# Reading a Designed Interface, Mutation by Mutation

The target is a DUF3168 domain-containing protein from Pseudomonadota, and the binder is a 64-residue minibinder.

Target sequence: MRIYQALYRYTQAEPSISSVVGNRVYDIHAEQARATKYPALVIEAIDDIPFHSIGAAPTATRRPVNIYCMATGNSKAAEDLGDTIYDAVINQQAAITAASGLTVRSTHLNGRRIEYEETLETNEKLYAVILEFDFIHDYD

Starting binder sequence: MSQEDALRLAFALMDSAPVIEKNVDDPDKAEAAIERYAEHYSGGNPELKEAIKEFLRGFYRNLQ

This is the structural model for those sequences.
Amino acid sequence: MRIYQALYRYTQAEPSISSVVGNRVYDIHAEQARATKYPALVIEAIDDIPFHSIGAAPTATRRPVNIYCMATGNSKAAEDLGDTIYDAVINQQAAITAASGLTVRSTHLNGRRIEYEETLETNEKLYAVILEFDFIHDYD
Amino acid sequence: MSQEDALRLAFALMDSAPVIEKNVDDPDKAEAAIERYAEHYSGGNPELKEAIKEFLRGFYRNLQ
Repeated sequence: MRIYQALYRYTQAEPSISSVVGNRVYDIHAEQARATKYPALVIEAIDDIPFHSIGAAPTATRRPVNIYCMATGNSKAAEDLGDTIYDAVINQQAAITAASGLTVRSTHLNGRRIEYEETLETNEKLYAVILEFDFIHDYD
Repeated sequence: MSQEDALRLAFALMDSAPVIEKNVDDPDKAEAAIERYAEHYSGGNPELKEAIKEFLRGFYRNLQ
């Protein structure tokens, strides 16, 4: 199972997340098929760093994942979403495992920042809080 | 892809989606919108502009 699929299942099973973003959880690497509204999560899984043993295939990996917590109107909305996602993910590897079936062994935050951009037609501000997570998880 | 590129794709999708949806039955208008949003979010980077266009074209195809 890919880490995105596991995180998507968790976001749908965790009421603190699903009550805020609904099913507006997107894989940046995939073609999108649904109307995008706010607030939303965009998930970017990055190439993993596997744990190797001599003469065997790795059983676990370190997976960097960026979660983009997207909101409009003001930076507080994006910061509040970022806080919600942080609280729901950090040290919640057991809950993620239970909801998804992917064995997640640890969660760690390496960085957090906020960015914004003005919309093309209306010059409204779009905000993204970027959460830079590391997940240690098993293959499959 | 870099974090900056991923962020630009995300902003472009989030801003353009209502306009692309509005034009789902008008391919010429949908493509014109894709061009405008890709230019805006590319910040003058032609490789990023093309990546954004393909990303938004994927979205448009899946709406149909």

No laboratory binding measurements enter this document; every structure and every effect described is a prediction.

In the starting model, the binder's helix 1 lies across the target's strands. Its A6, A10, F11 and M14 face a largely apolar patch that includes V42, Y68, M70 and L126, while Q3 reaches polar R113 and E132. Helix 2 sits over the target's E117–E121 stretch, where binder H40 and R36 make polar contacts. Helix 3 covers the loop around target Q32, using F55, F59, R61 and N62. Each mutant below is compared with the current lead, which at first is this starting design.

## 1. F55→S

This mutation is in helix 3, facing the target's loop. The mutant ranks worse, so the starting design remains the current lead. F55 packs against target I28 and Q32, whereas S55 has no lasting contact. A small, polar side chain probably cannot replace the ring's apolar surface, although several helix 1 contacts shift too.

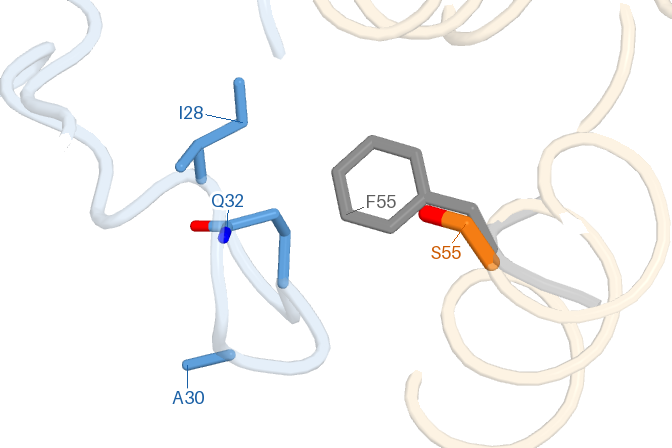
F55→S near target residues I28, A30 and Q32, with the old side chain in gray, the new one in orange and the target's residues in blue. In every panel, a dashed line is a polar contact in that particular model; the discussion ignores those that don't recur across predictions.

## 2. Q3→V + L13→I + H40→S

Two mutations fall in helix 1 and one in helix 2. Together their predicted effect is strongly negative, and the lead stays unchanged. The model no longer places the binder reliably, so there are no new contacts to read. In the lead, Q3 hydrogen-bonds to target R113 and E132, L13 packs on Q32, and H40 bonds to the backbone of E118. V3 and S40 likely give up some of that polar bonding, but the three changes cannot be separated.

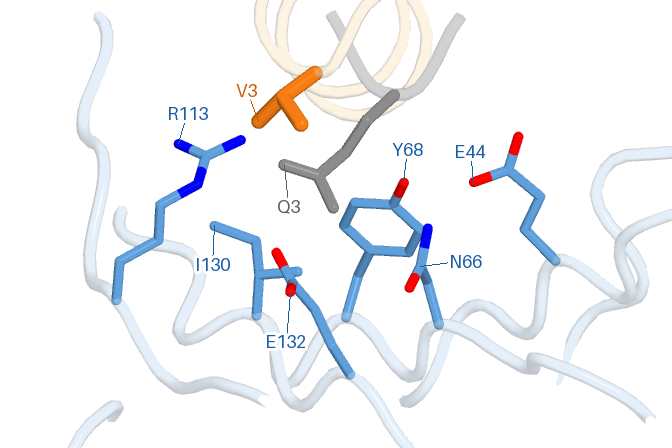
Q3→V, laid onto the earlier design's pose, near target residues E44, N66, Y68, R113, I130 and E132.

## 3. A10→I

Position 10 is in the middle of helix 1, over the strands. The predicted effect is positive, and this mutant becomes the current lead. A10 touches target V42 and M70; I10 keeps both and adds I28 and Y68. The larger apolar side chain probably fills this greasy patch better, even though A6 loses its contacts with E44 and Y68.

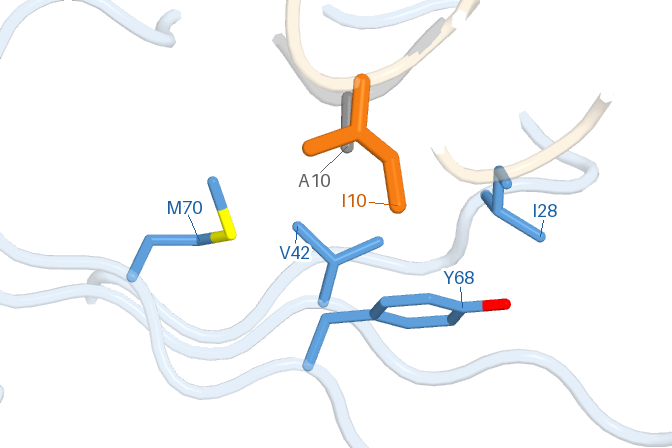
A10→I near target residues I28, V42, Y68 and M70.

## 4. P18→D

P18 lies further along helix 1, beside the target's loop. Replacing it ranks worse, and the lead keeps its proline. P18 packs against target T36, a contact D18 does not hold. A charged side chain is probably a poor substitute for proline's apolar surface here, and a new hydrogen bond from N62 to E31 does not make up the difference.

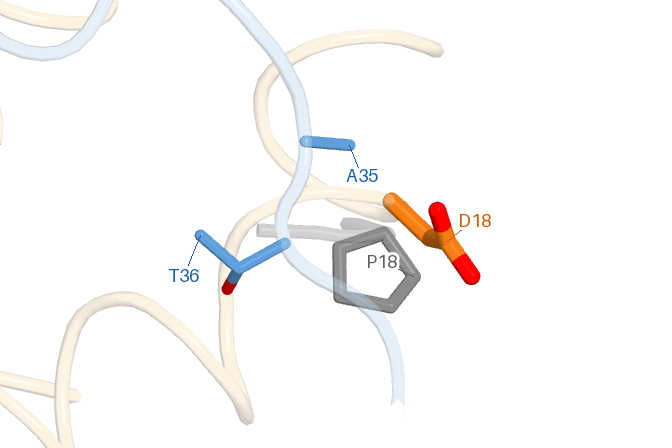
P18→D near target residues A35 and T36.

## 5. E21→D + R36→H + R61→L

This mutant changes one residue in each helix. It ranks far worse than the current lead, which stands. Once again the binder has no dependable placement. In the lead, E21 only grazes target T36, while R36 pairs with E121 and R61 with E31. Losing positive charge opposite acidic residues may contribute, but the combination hides each mutation's share.

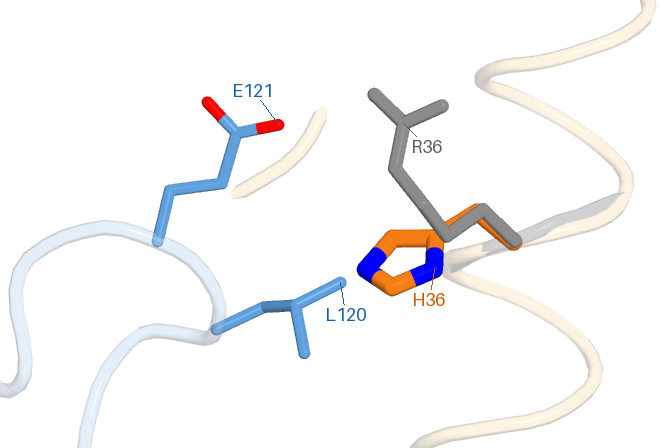
R36→H, laid onto the earlier design's pose, near target residues L120 and E121.

## 6. F55→W

Here helix 3 exchanges one aromatic side chain for a larger one. The predicted effect is negative, so F55 stays in the lead. W55 actually touches more of the target than F55 does, adding I28 and A30 to Q32. Apart from A17 losing its contact with A35, little in the contacts accounts for the drop; more contacts do not guarantee a better prediction.

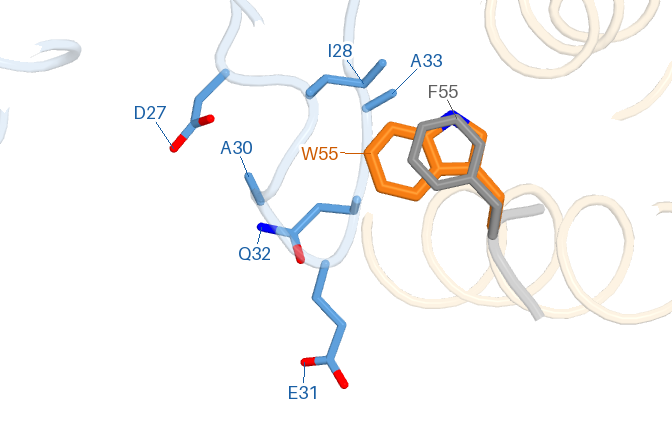
F55→W near target residues D27, I28, A30, E31, Q32 and A33.

## 7. F55→M

The same position now receives a flexible, unbranched apolar side chain. This mutant also ranks worse and is not carried forward. F55's packing on target Q32 disappears, and M55 finds no lasting partner. Losing the ring may matter, yet M14 regains a backbone hydrogen bond to Y38, so the contacts give only a partial explanation.

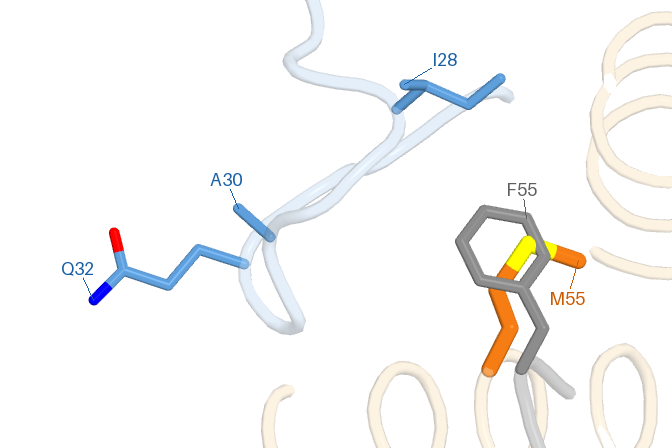
F55→M near target residues I28, A30 and Q32.

## 8. Q3→R + Y41→M + F55→Y

One mutation falls in each helix. Their joint predicted effect is negative, leaving the lead as it was. R3 forms a salt bridge with target E132 but sits close to R113, and those like charges probably repel. M41 still packs on E117, while Y55 exchanges its contact with Q32 for a hydrogen bond to the backbone of I28. No single mutation can be held responsible.

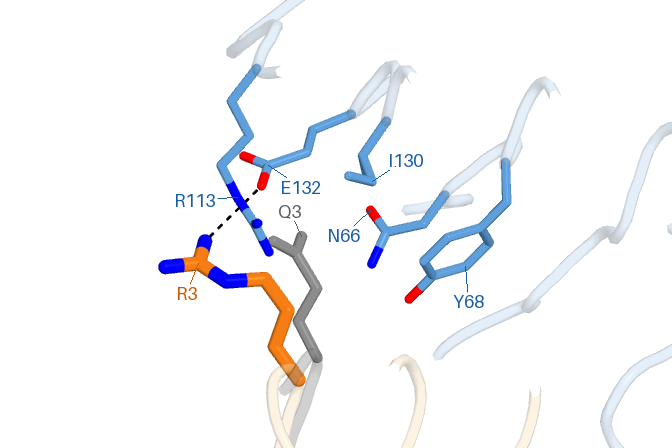
Q3→R near target residues N66, Y68, R113, I130 and E132.

## 9. L13→F + E21→Q + H40→R

Two changes in helix 1 join one in helix 2. The mutant ranks better and becomes the current lead, with all three mutations carried forward. R40 forms a salt bridge with target E117, hydrogen-bonds to the backbone of E118 and keeps H40's packing on L120. A positive charge probably suits this acidic stretch, though R8 gives up its own salt bridge with E117. F13 still packs on Q32, and Q21 makes only marginal contact. The credit remains shared.

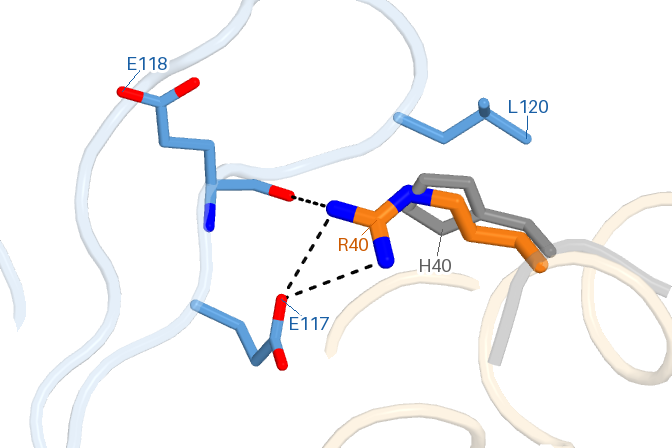
H40→R near target residues E117, E118 and L120.

## 10. Q21→E

This mutation restores the original residue at position 21, in helix 1. The predicted effect is essentially nil, and the lead keeps Q21. Either side chain merely brushes target A35, so the charge appears to matter little. By inference, the previous gain comes mainly from position 13, position 40 or both.

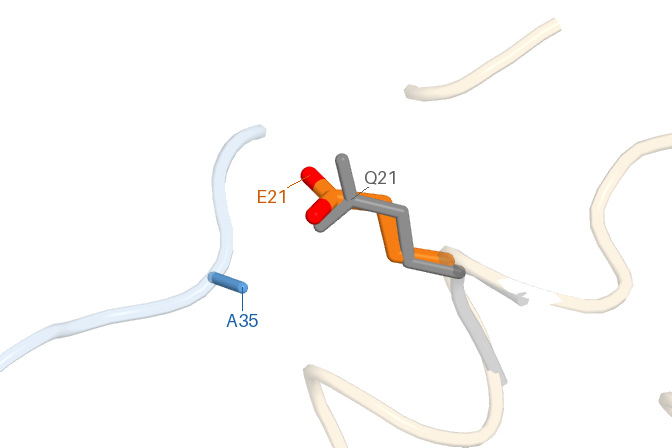
Q21→E near target residue A35.

## 11. Q3→Y

Near the start of helix 1, a polar side chain gives way to a bulky aromatic one. The mutant ranks far worse, and Q3 stays. In the lead, Q3 hydrogen-bonds to target R113 and E132 and packs on I130; with Y3, the model loses any reliable placement. The larger ring probably does not fit where Q3 does, and this time no other mutation shares the blame.

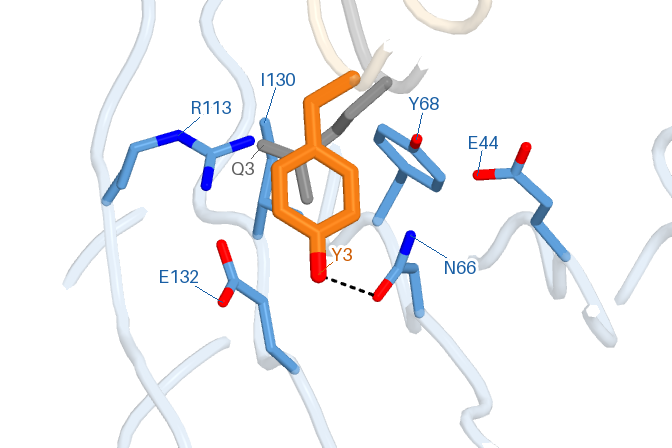
Q3→Y, laid onto the earlier design's pose, near target residues E44, N66, Y68, R113, I130 and E132.

## 12. F13→W

Position 13 of helix 1 changes from one aromatic residue to a larger one. The predicted effect is positive, making this mutant the current lead. W13 keeps F13's packing on target Q32 and adds Y26. The broader aromatic surface is the likely reason.

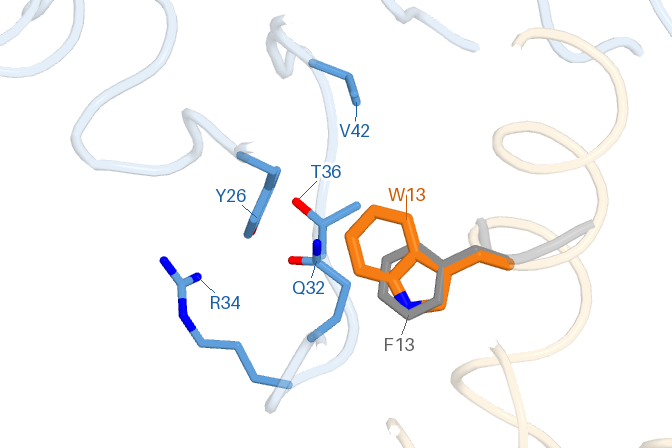
F13→W near target residues Y26, Q32, R34, T36 and V42.

## 13. R36→L

In helix 2, a charged side chain becomes an apolar one. The mutant ranks level with the current lead, which is retained. L36 keeps the packing on target L120 but cannot form R36's salt bridge with E121. That charge pair therefore seems to add little to the prediction.

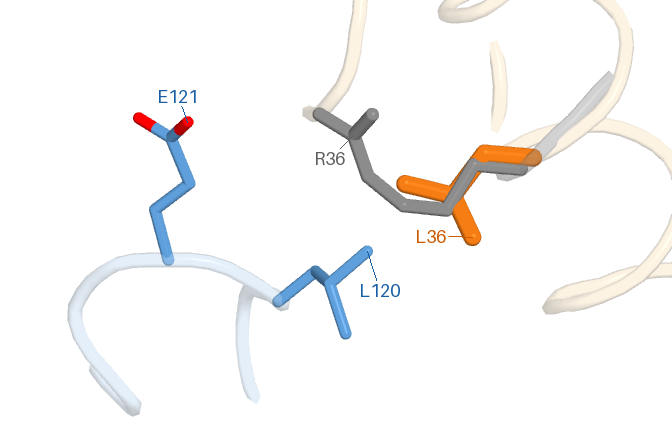
R36→L near target residues L120 and E121.

## 14. F55→H

Helix 3 now presents a smaller, more polar ring to the target's loop. There is no real predicted change, so the lead keeps F55. H55 only skims target I28, A30 and Q32, while N62 gains a hydrogen bond to the backbone of E31. That gain may offset the weaker packing.

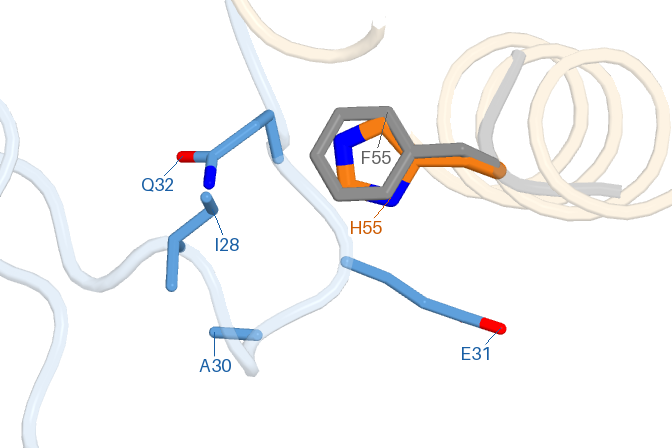
F55→H near target residues I28, A30, E31 and Q32.

## 15. F55→L

The ring at position 55 is replaced by a branched apolar side chain. This mutant ranks about the same, and the lead does not change. L55 loses the contact with target Q32, but R8 gains a salt bridge with E117, and both P18 and Q21 gain contacts with A35. These additions may balance the loss.

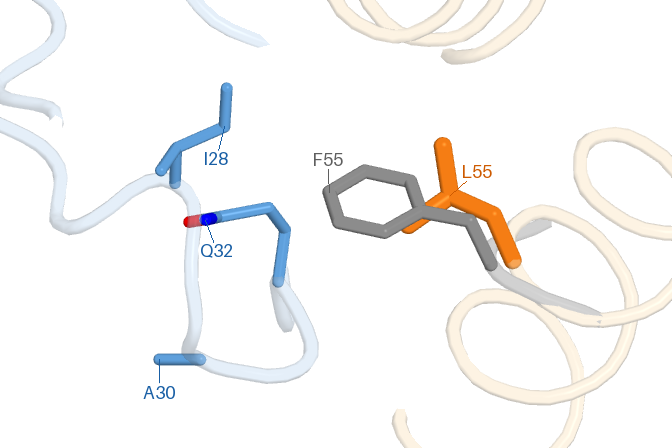
F55→L near target residues I28, A30 and Q32.

## 16. Q3→H + F11→Y + F59→Y

Two mutations are in helix 1 and one is in helix 3. Together they rank far worse, and none is adopted. H3 packs on target R113 but loses Q3's hydrogen bonds to R113 and E132. Y11 gains a bond to the backbone of Y116 while losing contact with E117 and A128, and Y59 keeps only Q32 of F59's four partners. The reduced contact probably hurts, but the shares cannot be divided.

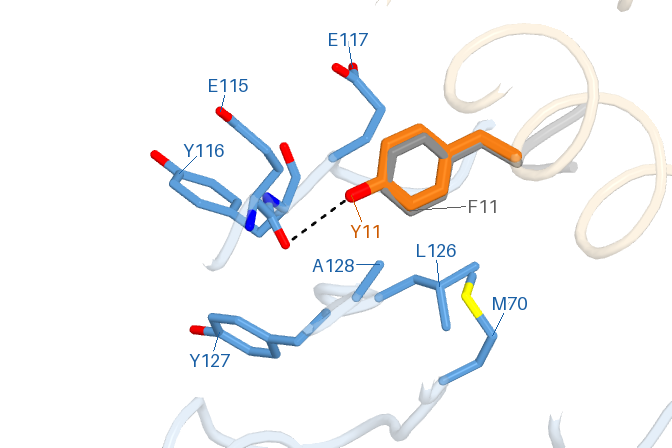
F11→Y near target residues M70, E115, Y116, E117, L126, Y127 and A128.

## The final design

The best design is the mutant from section 12. It carries A10→I, L13→W, E21→Q and H40→R, and it ranks far better than the start.

Final binder sequence: MSQEDALRLIFAWMDSAPVIQKNVDDPDKAEAAIERYAERYSGGNPELKEAIKEFLRGFYRNLQ

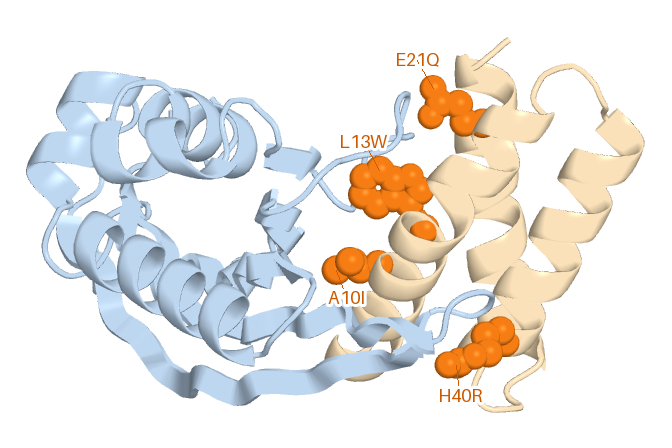
The whole final complex, with the target in pale blue, the binder in pale orange and the side chains that differ from the start as orange spheres.

## What this target wants from a binder

The predictions favor a helix 1 that is apolar at its center. Position 10 wants a branched apolar side chain against target I28, V42, Y68 and M70. Position 13 favors a large aromatic: W beats F directly, although L→F was seen only in company. Position 3 favors Q, which bonds to both R113 and E132. All four replacements rank worse, but only Y was tested alone. Nearby, P18 is preferred to D.

In helix 2, R at position 40 suits acidic E117, though its benefit was never isolated. Position 36 tolerates R or L, as both pack on L120. In helix 3, F55 remains a sound choice but not a strict one: H and L rank level, S, M and W rank worse, and Y was tested only in combination. F11 and F59 make broad contacts and are best left alone, with the caution that they were changed only together.

What to avoid, on these predictions, is a bulky ring at position 3, a positive charge beside R113, or an acidic residue in place of P18. Position 21 barely matters between E and Q.